# Fitting a helical minibinder to a Streptomyces PIN domain

A surface that mixes hydrocarbon, charge and exposed backbone poses a chemical problem: a binder must cover the nonpolar patches while giving polar groups partners to replace the water they lose. This site on a PIN domain-containing protein from Streptomyces is such a surface. Every structure and binding outcome here is computed rather than measured.

Target sequence: MVLDTNDLLHYSRYDKIPWAKLYGKNTVVVIPHVVVDEIDKKSYATSDTIRRRARGVFALLEQTLTEQRQGEATAGGVRFEVLLDEPQHVRLPNNDDEIVARACELQQAIAPVQVTVLTGDNGMRTRALAWGLEAEKLPEKYRIEQIAARQKEEYLQIITAPDELEPASAP

Starting 80-residue binder: MSAAEEEDLAQIEVRVRYDLYRAIRSGSLDVVIGSIRSLRRRMRRRYRRRIREVGRQQSRKFPSRRSLRLIRRFLRILLA

Computed backbone of the complex, before any changes:
């Protein structure tokens, strides 16, 4: 599974996603170098929410990689890897195209092991498919905005539903 | 081979292919030496034939002298 930046910033923290159940125990989650750099840039973002999310993901990734070297439990039951650029690599101008290009290169290198690009962006999934990769998106229930909206709705239902105790006299 | 050993070998194969690629990209085994040691602890005699076949497949993909030298050294350490 090759991730984009939005998978890390706009969904549940990746350690709370059941990767092994969703995609199998043999799955390796791969974070391209350009995505690491985007998260690093977002750790200085003007938006307080985005800044905190980016810094949290970075800290978690460092912890994950450290624990993996020590043979500790892995996030979501799978290994996480950062795919560093080759020395002197020149990136494509568009980061989405760069991610797909690194995924294509990885697919050629590790075939017959299948590479899947994981993204919510329809254009990225289409380009990945056109290049012969598989493409998927995380289930909508893990999207932060969907979780927050559901929690707010449930809270409103609780505070507007006064019948929490059922007396036996209710015919 | 048992179903548990087949799954273990499948995981090892994924890691071997990925780690060989990392080594070839960097030009050195240094970036993967910790992973090789981890995989070596999981190696079983009955896995050796499949892992050598993976090595032959990767040698055909990366036929440069440097890549072949890295793959040969990788396998020598892993299968020692």
């Amino acid at each position: 599974m090759v991730l984009d930046t939005n998978d890390l910033l706009h969904y549940s923290r990746y350690d709370k996603i059941p990767w092994a159940k969703l995609y199998g125990k043999n799955t390796v989650v791969v974070i391209p170098h350009v995505v690491v750099d985007e998260i690093d840039k977002k750790s200085y973002a003007t938006s307080d929410t985005i800044r905190r999310r980016a810094r949290g993901v970075f800290a978690l990734l460092e912890q994950t990689l450290t624990e993996q070297r020590q043979g500790e439990a892995t996030a979501g039951g799978v290994r996480f890897e950062v795919l560093l650029d080759e020395p002197q690599h020149v990136r494509l101008p568009n980061n989405d195209d760069e991610i797909v290009a690194r995924a294509c290169e990885l697919q050629q290198a590790i075939a017959p092991v299948q590479v899947t690009v994981l993204t919510g962006d329809n254009g990225m999934r289409t380009r990945a498919l056109a290049w012969g990769l598989e493409a998927e998106k995380l289930p909508e229930k893990y999207r932060i905005e969907q979780i927050a909206a559901r929690q707010k709705e449930e809270y409103l239902q609780i505070i507007t539903a006064p019948d929490e105790l059922e007396p036996a006299s209710a015919p | 081979m048992s179903a548990a050993e087949e799954e273990d070998l499948a995981q090892i194969e994924v890691r071997v292919r990925y780690d060989l690629y990392r080594a070839i990209r960097s030009g050195s085994l240094d970036v993967v030496i910790g992973s090789i040691r981890s995989l070596r602890r999981r190696m079983r005699r009955r896995y050796r034939r499949r892992i050598r076949e993976v090595g032959r497949q990767q040698s055909r993909k990366f036929p440069s002298r440097r890549s072949l030298r890295l793959i040969r050294r990788f396998l020598r350490i892993l299968l020692a």

The binder docks mainly through helix 1, with further contacts around the end of helix 3. Each trial edits the current lead, the best design so far. Residues belong to the binder unless identified as the target's.

## Trial 1: Ser38 to Arg, Met43 to Leu

Following Ser38 to Arg and Met43 to Leu, predicted binding is essentially unchanged. Neither original residue touches the target steadily, nor does Leu43. Arg38, in helix 2, hydrogen-bonds to the backbone of target Arg69 but approaches target Arg79, where repulsion may cancel the benefit. Neither edit is kept.

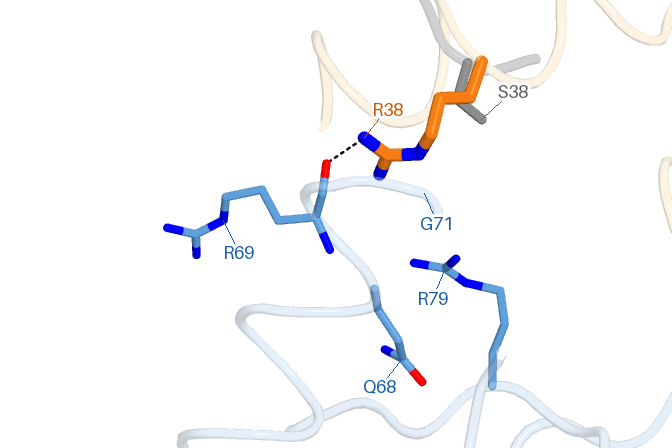
Ser38 to Arg near target Arg69 and Arg79, with the old side chain gray, the new orange and target residues blue. Each close-up shows one of several predicted models, with close polar atoms joined by dashes; a bond that most other predictions lack is treated as absent in the text.

## Trial 2: Arg22 to Lys, Arg25 to Glu

The prediction for Arg22 to Lys with Arg25 to Glu is a large loss. In helix 1, Arg22 forms a salt bridge with target Glu81, and Arg25 with target Glu86 and Glu105. The variant cannot be placed reliably, plausibly because Glu25 would face two acids, and is discarded.

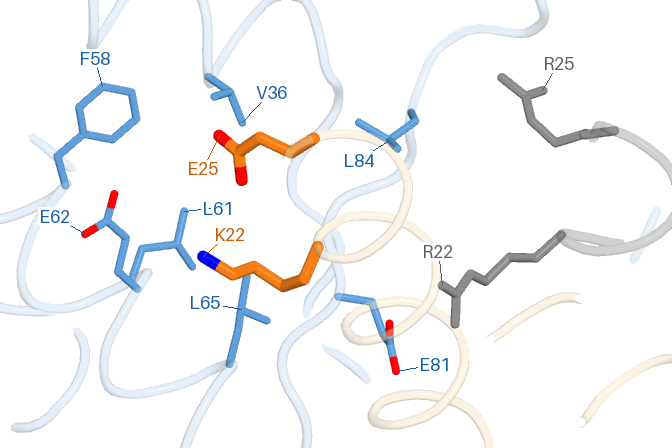
Arg22 to Lys and Arg25 to Glu, overlaid on the earlier pose, with target Glu81 and Leu84.

## Trial 3: Gln11 to Ala, Phe62 to Ile

Change Gln11 to Ala and Phe62 to Ile, and the modelled binder ends up far weaker. Gln11 rests against target Asn26, and loop residue Phe62 against target Ala109. Trimming both may loosen the interface, but no dependable complex emerges to confirm this. Both edits are dropped.

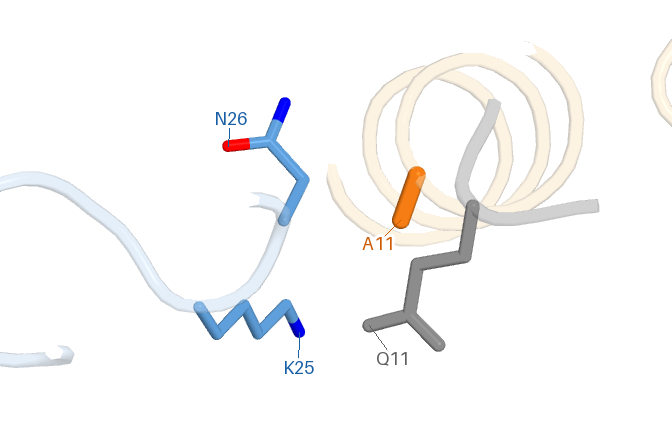
Gln11 to Ala beside target Lys25 and Asn26.

## Trial 4: Ala10 to Ser, Arg25 to Val

After Ala10 to Ser and Arg25 to Val, the binder is expected to hold far more loosely than the current lead. Position 10 grazes target Asn26 either way. Val25 still touches target Glu86, but loses arginine's salt bridges and its hydrogen bond to the backbone of target Leu84, and the binder shifts. Arg25 looks like an anchor, and the current lead stands.

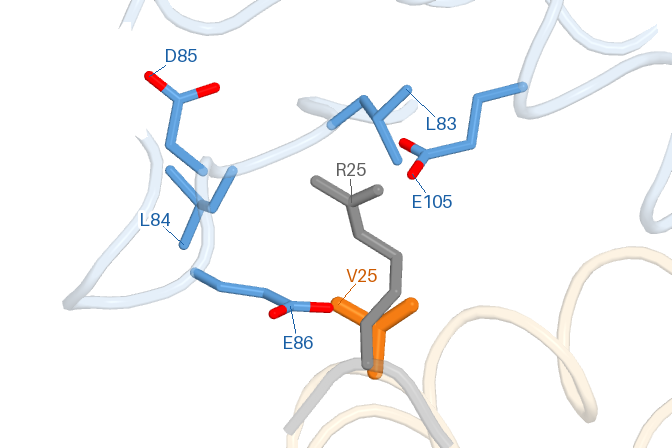
Arg25 to Val near target Leu84, Glu86 and Glu105.

## Trial 5: Tyr18 to Trp, Tyr21 to Phe

Against the current lead, Tyr18 to Trp with Tyr21 to Phe loses heavily on predicted affinity. Tyr18 lies against target Val30, Glu81 and Leu106, while Tyr21 hydrogen-bonds to target Glu105. Tryptophan may be too bulky, and phenylalanine lacks the bonding hydroxyl. Docking becomes uncertain, and neither edit survives.

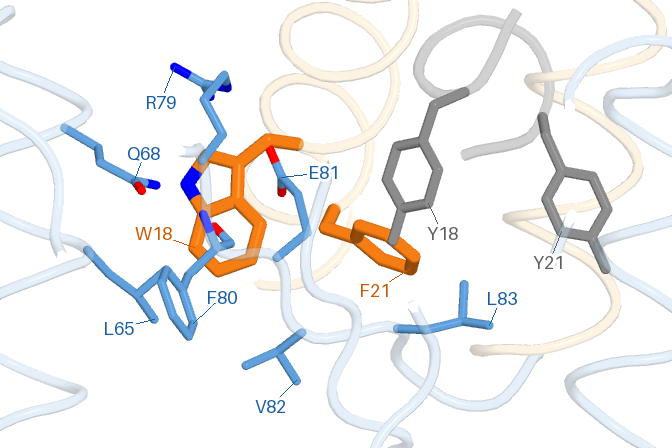
Tyr18 to Trp and Tyr21 to Phe, overlaid on the earlier pose, with target Glu81 and Leu83.

## Trial 6: Val14 to Ala, Arg15 to Tyr

Binding after Val14 to Ala and Arg15 to Tyr is predicted to improve. Position 14 still touches target Val113. Tyr15 removes a positive charge beside target Arg79 and lies against both that residue and target Val28. Target Arg79 also gains a salt bridge with Asp19 and a hydrogen bond with Ser35, suggesting that it now has more suitable neighbours. Both edits carry forward.

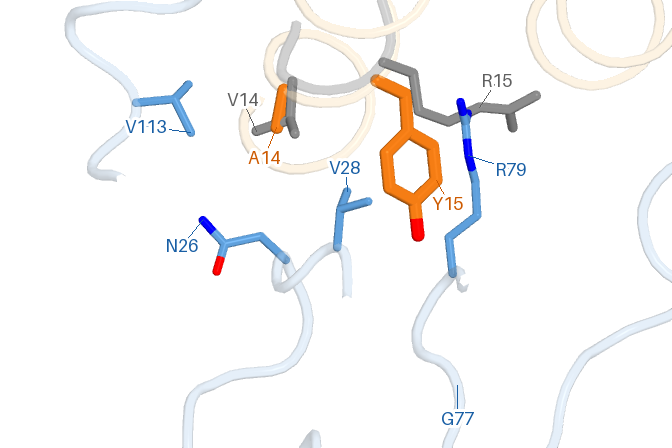
Val14 to Ala and Arg15 to Tyr near target Val28, Arg79 and Val113.

## Trial 7: Asp30 to Asn, Ser38 to Arg

Following Asp30 to Asn and Ser38 to Arg, computed binding is severely impaired, with no trustworthy placement. Neither loop residue Asp30 nor Ser38 contacts the target steadily beforehand, so contacts do not explain the result. The pair is rejected.

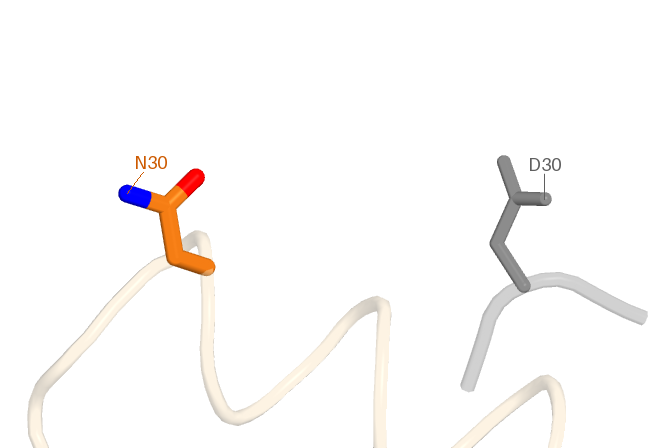
Asp30 to Asn, with no target residue close enough to draw.

## Trial 8: Ser35 to Thr, Gln58 to Asp

The prediction for Ser35 to Thr with Gln58 to Asp is a large loss. Ser35 hydrogen-bonds to target Arg79, and Gln58, in helix 3, to the backbone of target Ala109. Threonine's branch may crowd its partner, or aspartate's charge may suit backbone carbonyls poorly, but the variant's position is unresolved. Neither is kept.

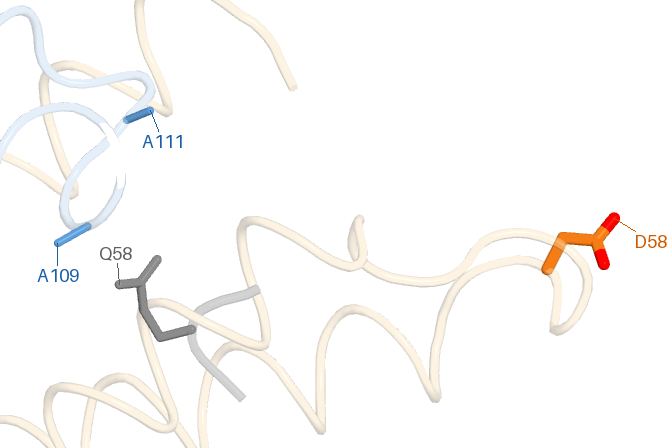
Gln58 to Asp, overlaid on the earlier pose, with target Ala109 and Ala111.

## Trial 9: Arg22 to Lys, Gln58 to Met

Change Arg22 to Lys and Gln58 to Met, and the modelled binder ends up stronger. Lys22 keeps the bridge to target Glu81 while sitting clear of target Arg79, whose backbone now hydrogen-bonds to Tyr15. Met58 only brushes target Ala109, so glutamine's hydrogen bond appears dispensable. Both edits are adopted, their contributions unseparated.

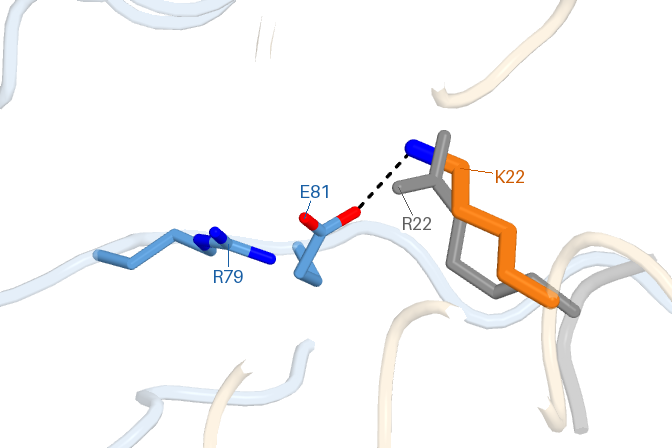
Arg22 to Lys near target Arg79 and Glu81.

## Trial 10: Ser35 to Asp, Leu39 to Met

After Ser35 to Asp and Leu39 to Met, the predicted hold is about as tight as the current lead's. Asp35 turns a hydrogen bond with target Arg79 into a salt bridge, but approaches target Glu81. Met39 loses a faint contact, and Tyr15 its hydrogen bond. These effects may balance, and neither edit is retained.

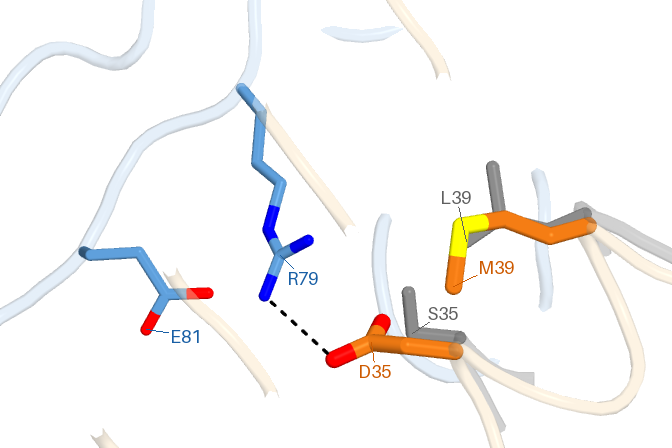
Ser35 to Asp and Leu39 to Met with target Arg79 and Glu81.

## Trial 11: Ala14 to Val, Ser38 to Arg

Against the current lead, Ala14 to Val with Ser38 to Arg wins on predicted affinity. The restored Val14 keeps contact with target Val113. Ser38 by now hydrogen-bonds to the backbone of target Gly71; Arg38 instead lies along that loop and bridges to target Glu72. This acidic partner, not engaged in trial 1, may explain why arginine fits here, although valine could contribute. Both edits carry forward.

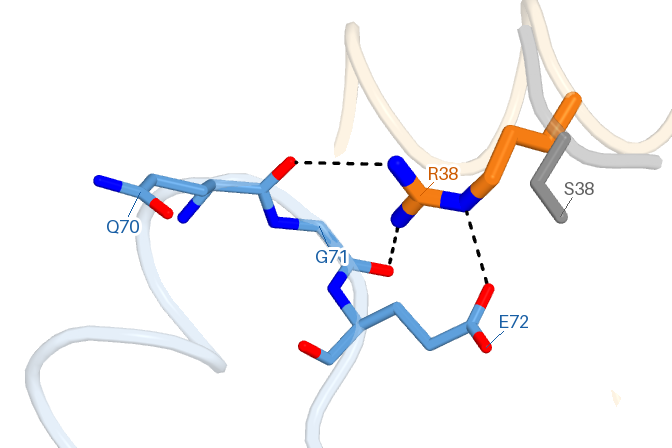
Ser38 to Arg beside target Gly71 and Glu72.

## Trial 12: Tyr15 to Ile, Tyr18 to Phe

Binding after Tyr15 to Ile and Tyr18 to Phe is predicted to fall sharply. Ile15 loses target Val28 and scarcely reaches target Arg79, whereas Phe18 preserves tyrosine's packing. Position 15 is the likelier cause, though the hydroxyl at 18 may matter too. Both are dropped.

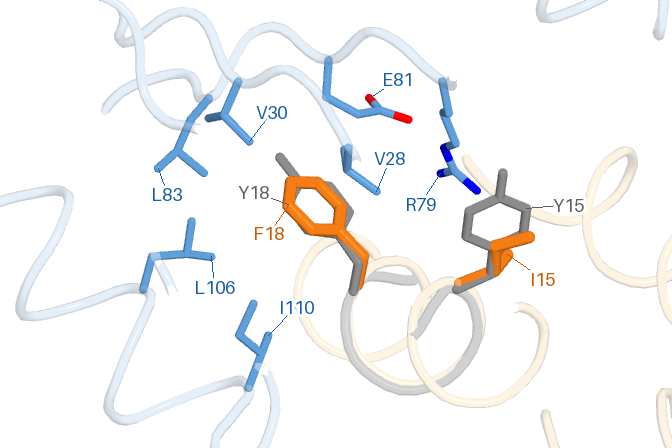
Tyr15 to Ile and Tyr18 to Phe near target Val28, Val30 and Arg79.

## Trial 13: Arg17 to Lys, Tyr21 to Arg

Following Arg17 to Lys and Tyr21 to Arg, computed binding is greatly impaired. Arg17 hydrogen-bonds to the backbone of target Ala111, while Tyr21 covers target Leu106 and Ala109, a nonpolar patch that arginine probably suits poorly. The variant finds no convincing orientation and is discarded.

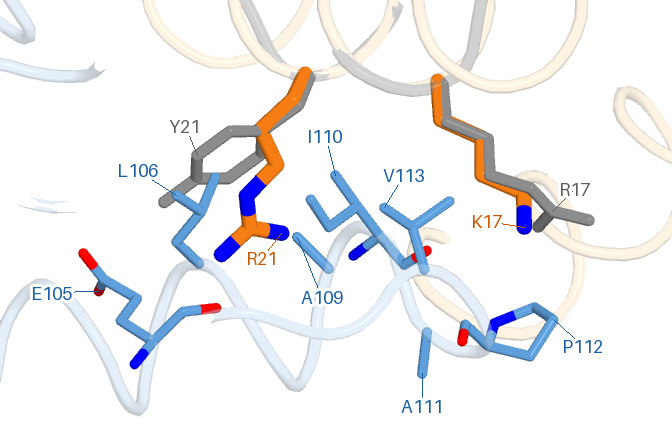
Arg17 to Lys and Tyr21 to Arg, overlaid on the earlier pose, with target Leu106 and Ala111.

## Trial 14: Arg17 to Val, Tyr21 to Met

The prediction for Arg17 to Val with Tyr21 to Met is another large loss, again without a reliable complex. Neither side chain can reproduce the hydrogen bonds to target Ala111 and Glu105, suggesting that hydrophobicity alone is insufficient. The current lead stands.

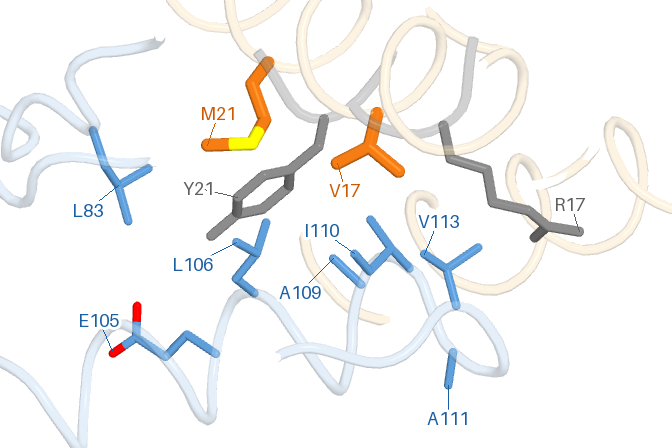
Arg17 to Val and Tyr21 to Met with target Glu105, Ile110 and Ala111.

## Trial 15: Lys22 to Leu, Lys61 to Arg

Change Lys22 to Leu and Lys61 to Arg, and the modelled binder ends up weaker. Arg61 preserves lysine's hydrogen bonds to the backbone of target Gln108, Ala109 and Ala111. Leu22, however, forfeits the bridge to target Glu81, and Arg25 loses its bridges too. Lost charge pairing is the probable cost, and neither edit stays.

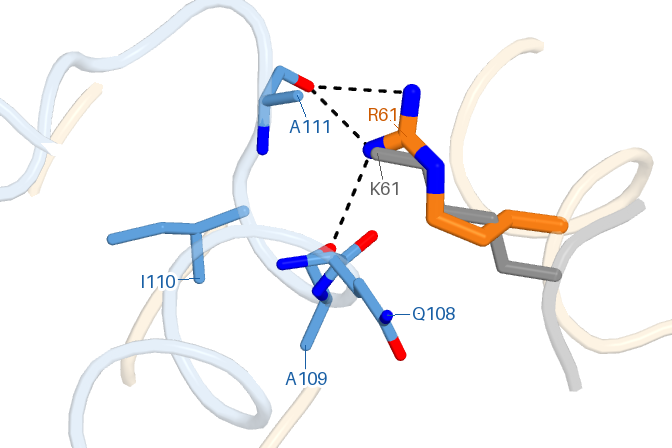
Lys61 to Arg beside target Gln108, Ala109 and Ala111.

## Trial 16: Tyr15 to Asp, Val31 to Leu

After Tyr15 to Asp and Val31 to Leu, the predicted hold is looser. Loop position 31 makes no steady contact either way. Asp15 bridges to target Arg79 but abandons target Val28, and Lys61 loses its bond to target Gln108. Charge pairing apparently cannot replace the ring's packing. Both are rejected.

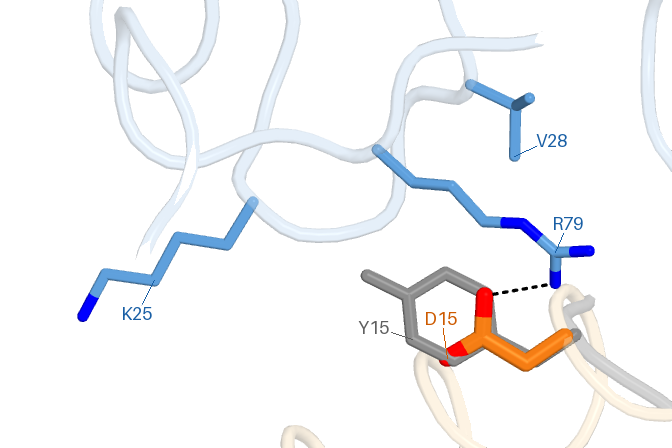
Tyr15 to Asp near target Val28 and Arg79.

## Trial 17: Tyr15 to His, Arg17 to Lys

Against the current lead, Tyr15 to His with Arg17 to Lys loses on predicted affinity. His15 keeps tyrosine's partners, and both new residues add hydrogen bonds to target backbone, but Lys17 no longer touches target Pro112. Smaller side chains may cover less surface, though the contacts give no clear explanation. Neither is kept.

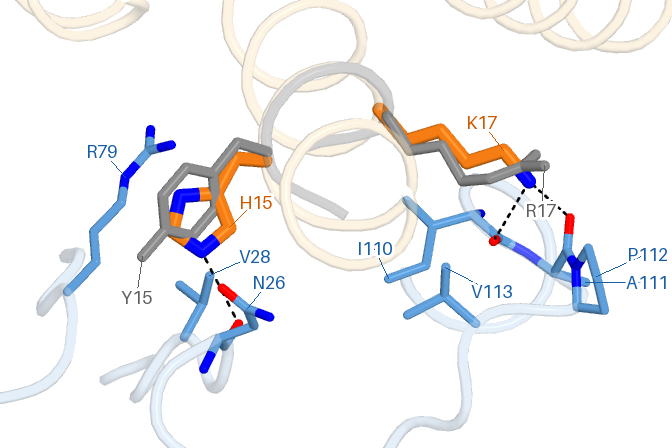
Tyr15 to His and Arg17 to Lys near target Val28, Arg79 and Pro112.

## Trial 18: Tyr18 to Lys, Lys22 to Asn

Binding after Tyr18 to Lys and Lys22 to Asn is predicted to drop steeply, leaving the docking uncertain. Lys18 would bring charge against target Val30 and Leu106, and neutral Asn22 cannot form a salt bridge with target Glu81. Either could be responsible, and both are dropped.

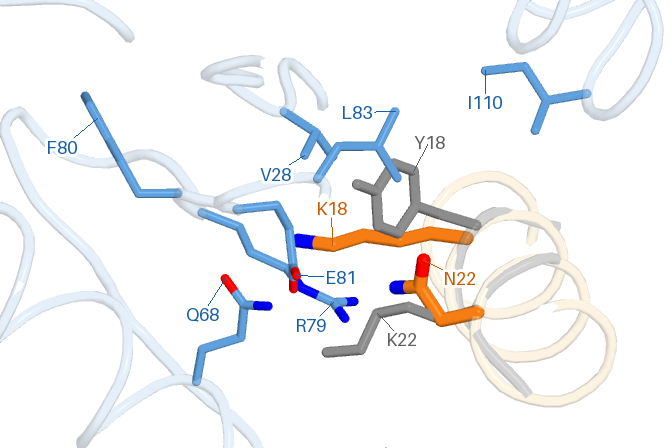
Tyr18 to Lys and Lys22 to Asn, overlaid on the earlier pose, with target Arg79 and Glu81.

## What this target wants from a binder

The best design comes from trial 11 and is predicted to bind far better than the start. Its net edits are Arg15 to Tyr, Arg22 to Lys, Ser38 to Arg and Gln58 to Met.

Final sequence: MSAAEEEDLAQIEVYVRYDLYKAIRSGSLDVVIGSIRRLRRRMRRRYRRRIREVGRQMSRKFPSRRSLRLIRRFLRILLA

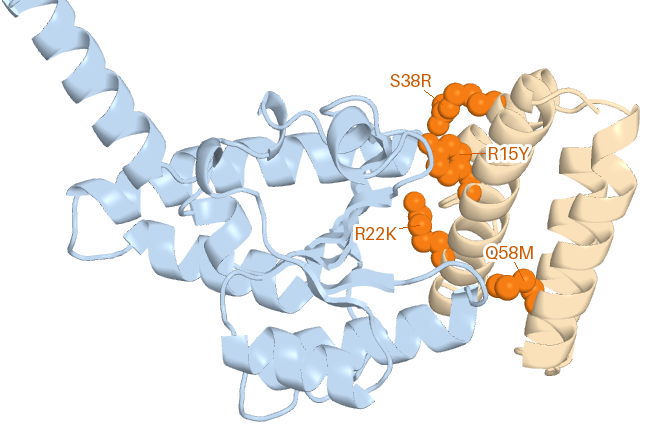
The final complex, with the target pale blue, the binder pale orange and side chains differing from the start as orange spheres.

The predictions favor an interface carried by helix 1, with tyrosines at 15, 18 and 21 covering target Val28, Val30 and Leu106, and Tyr21 also bonding to target Glu105. Around them, Lys22, Arg25 and Arg38 supply positive charge for the target's glutamates, Asp19 pairs with target Arg79, and the long donors Arg17 and Lys61 reach the backbone around target Ala111.

Although paired edits leave individual effects uncertain, the predictions argue against placing positive charge at 15, replacing the tyrosines, shortening Arg17 or removing the positive charge at 22 or 25.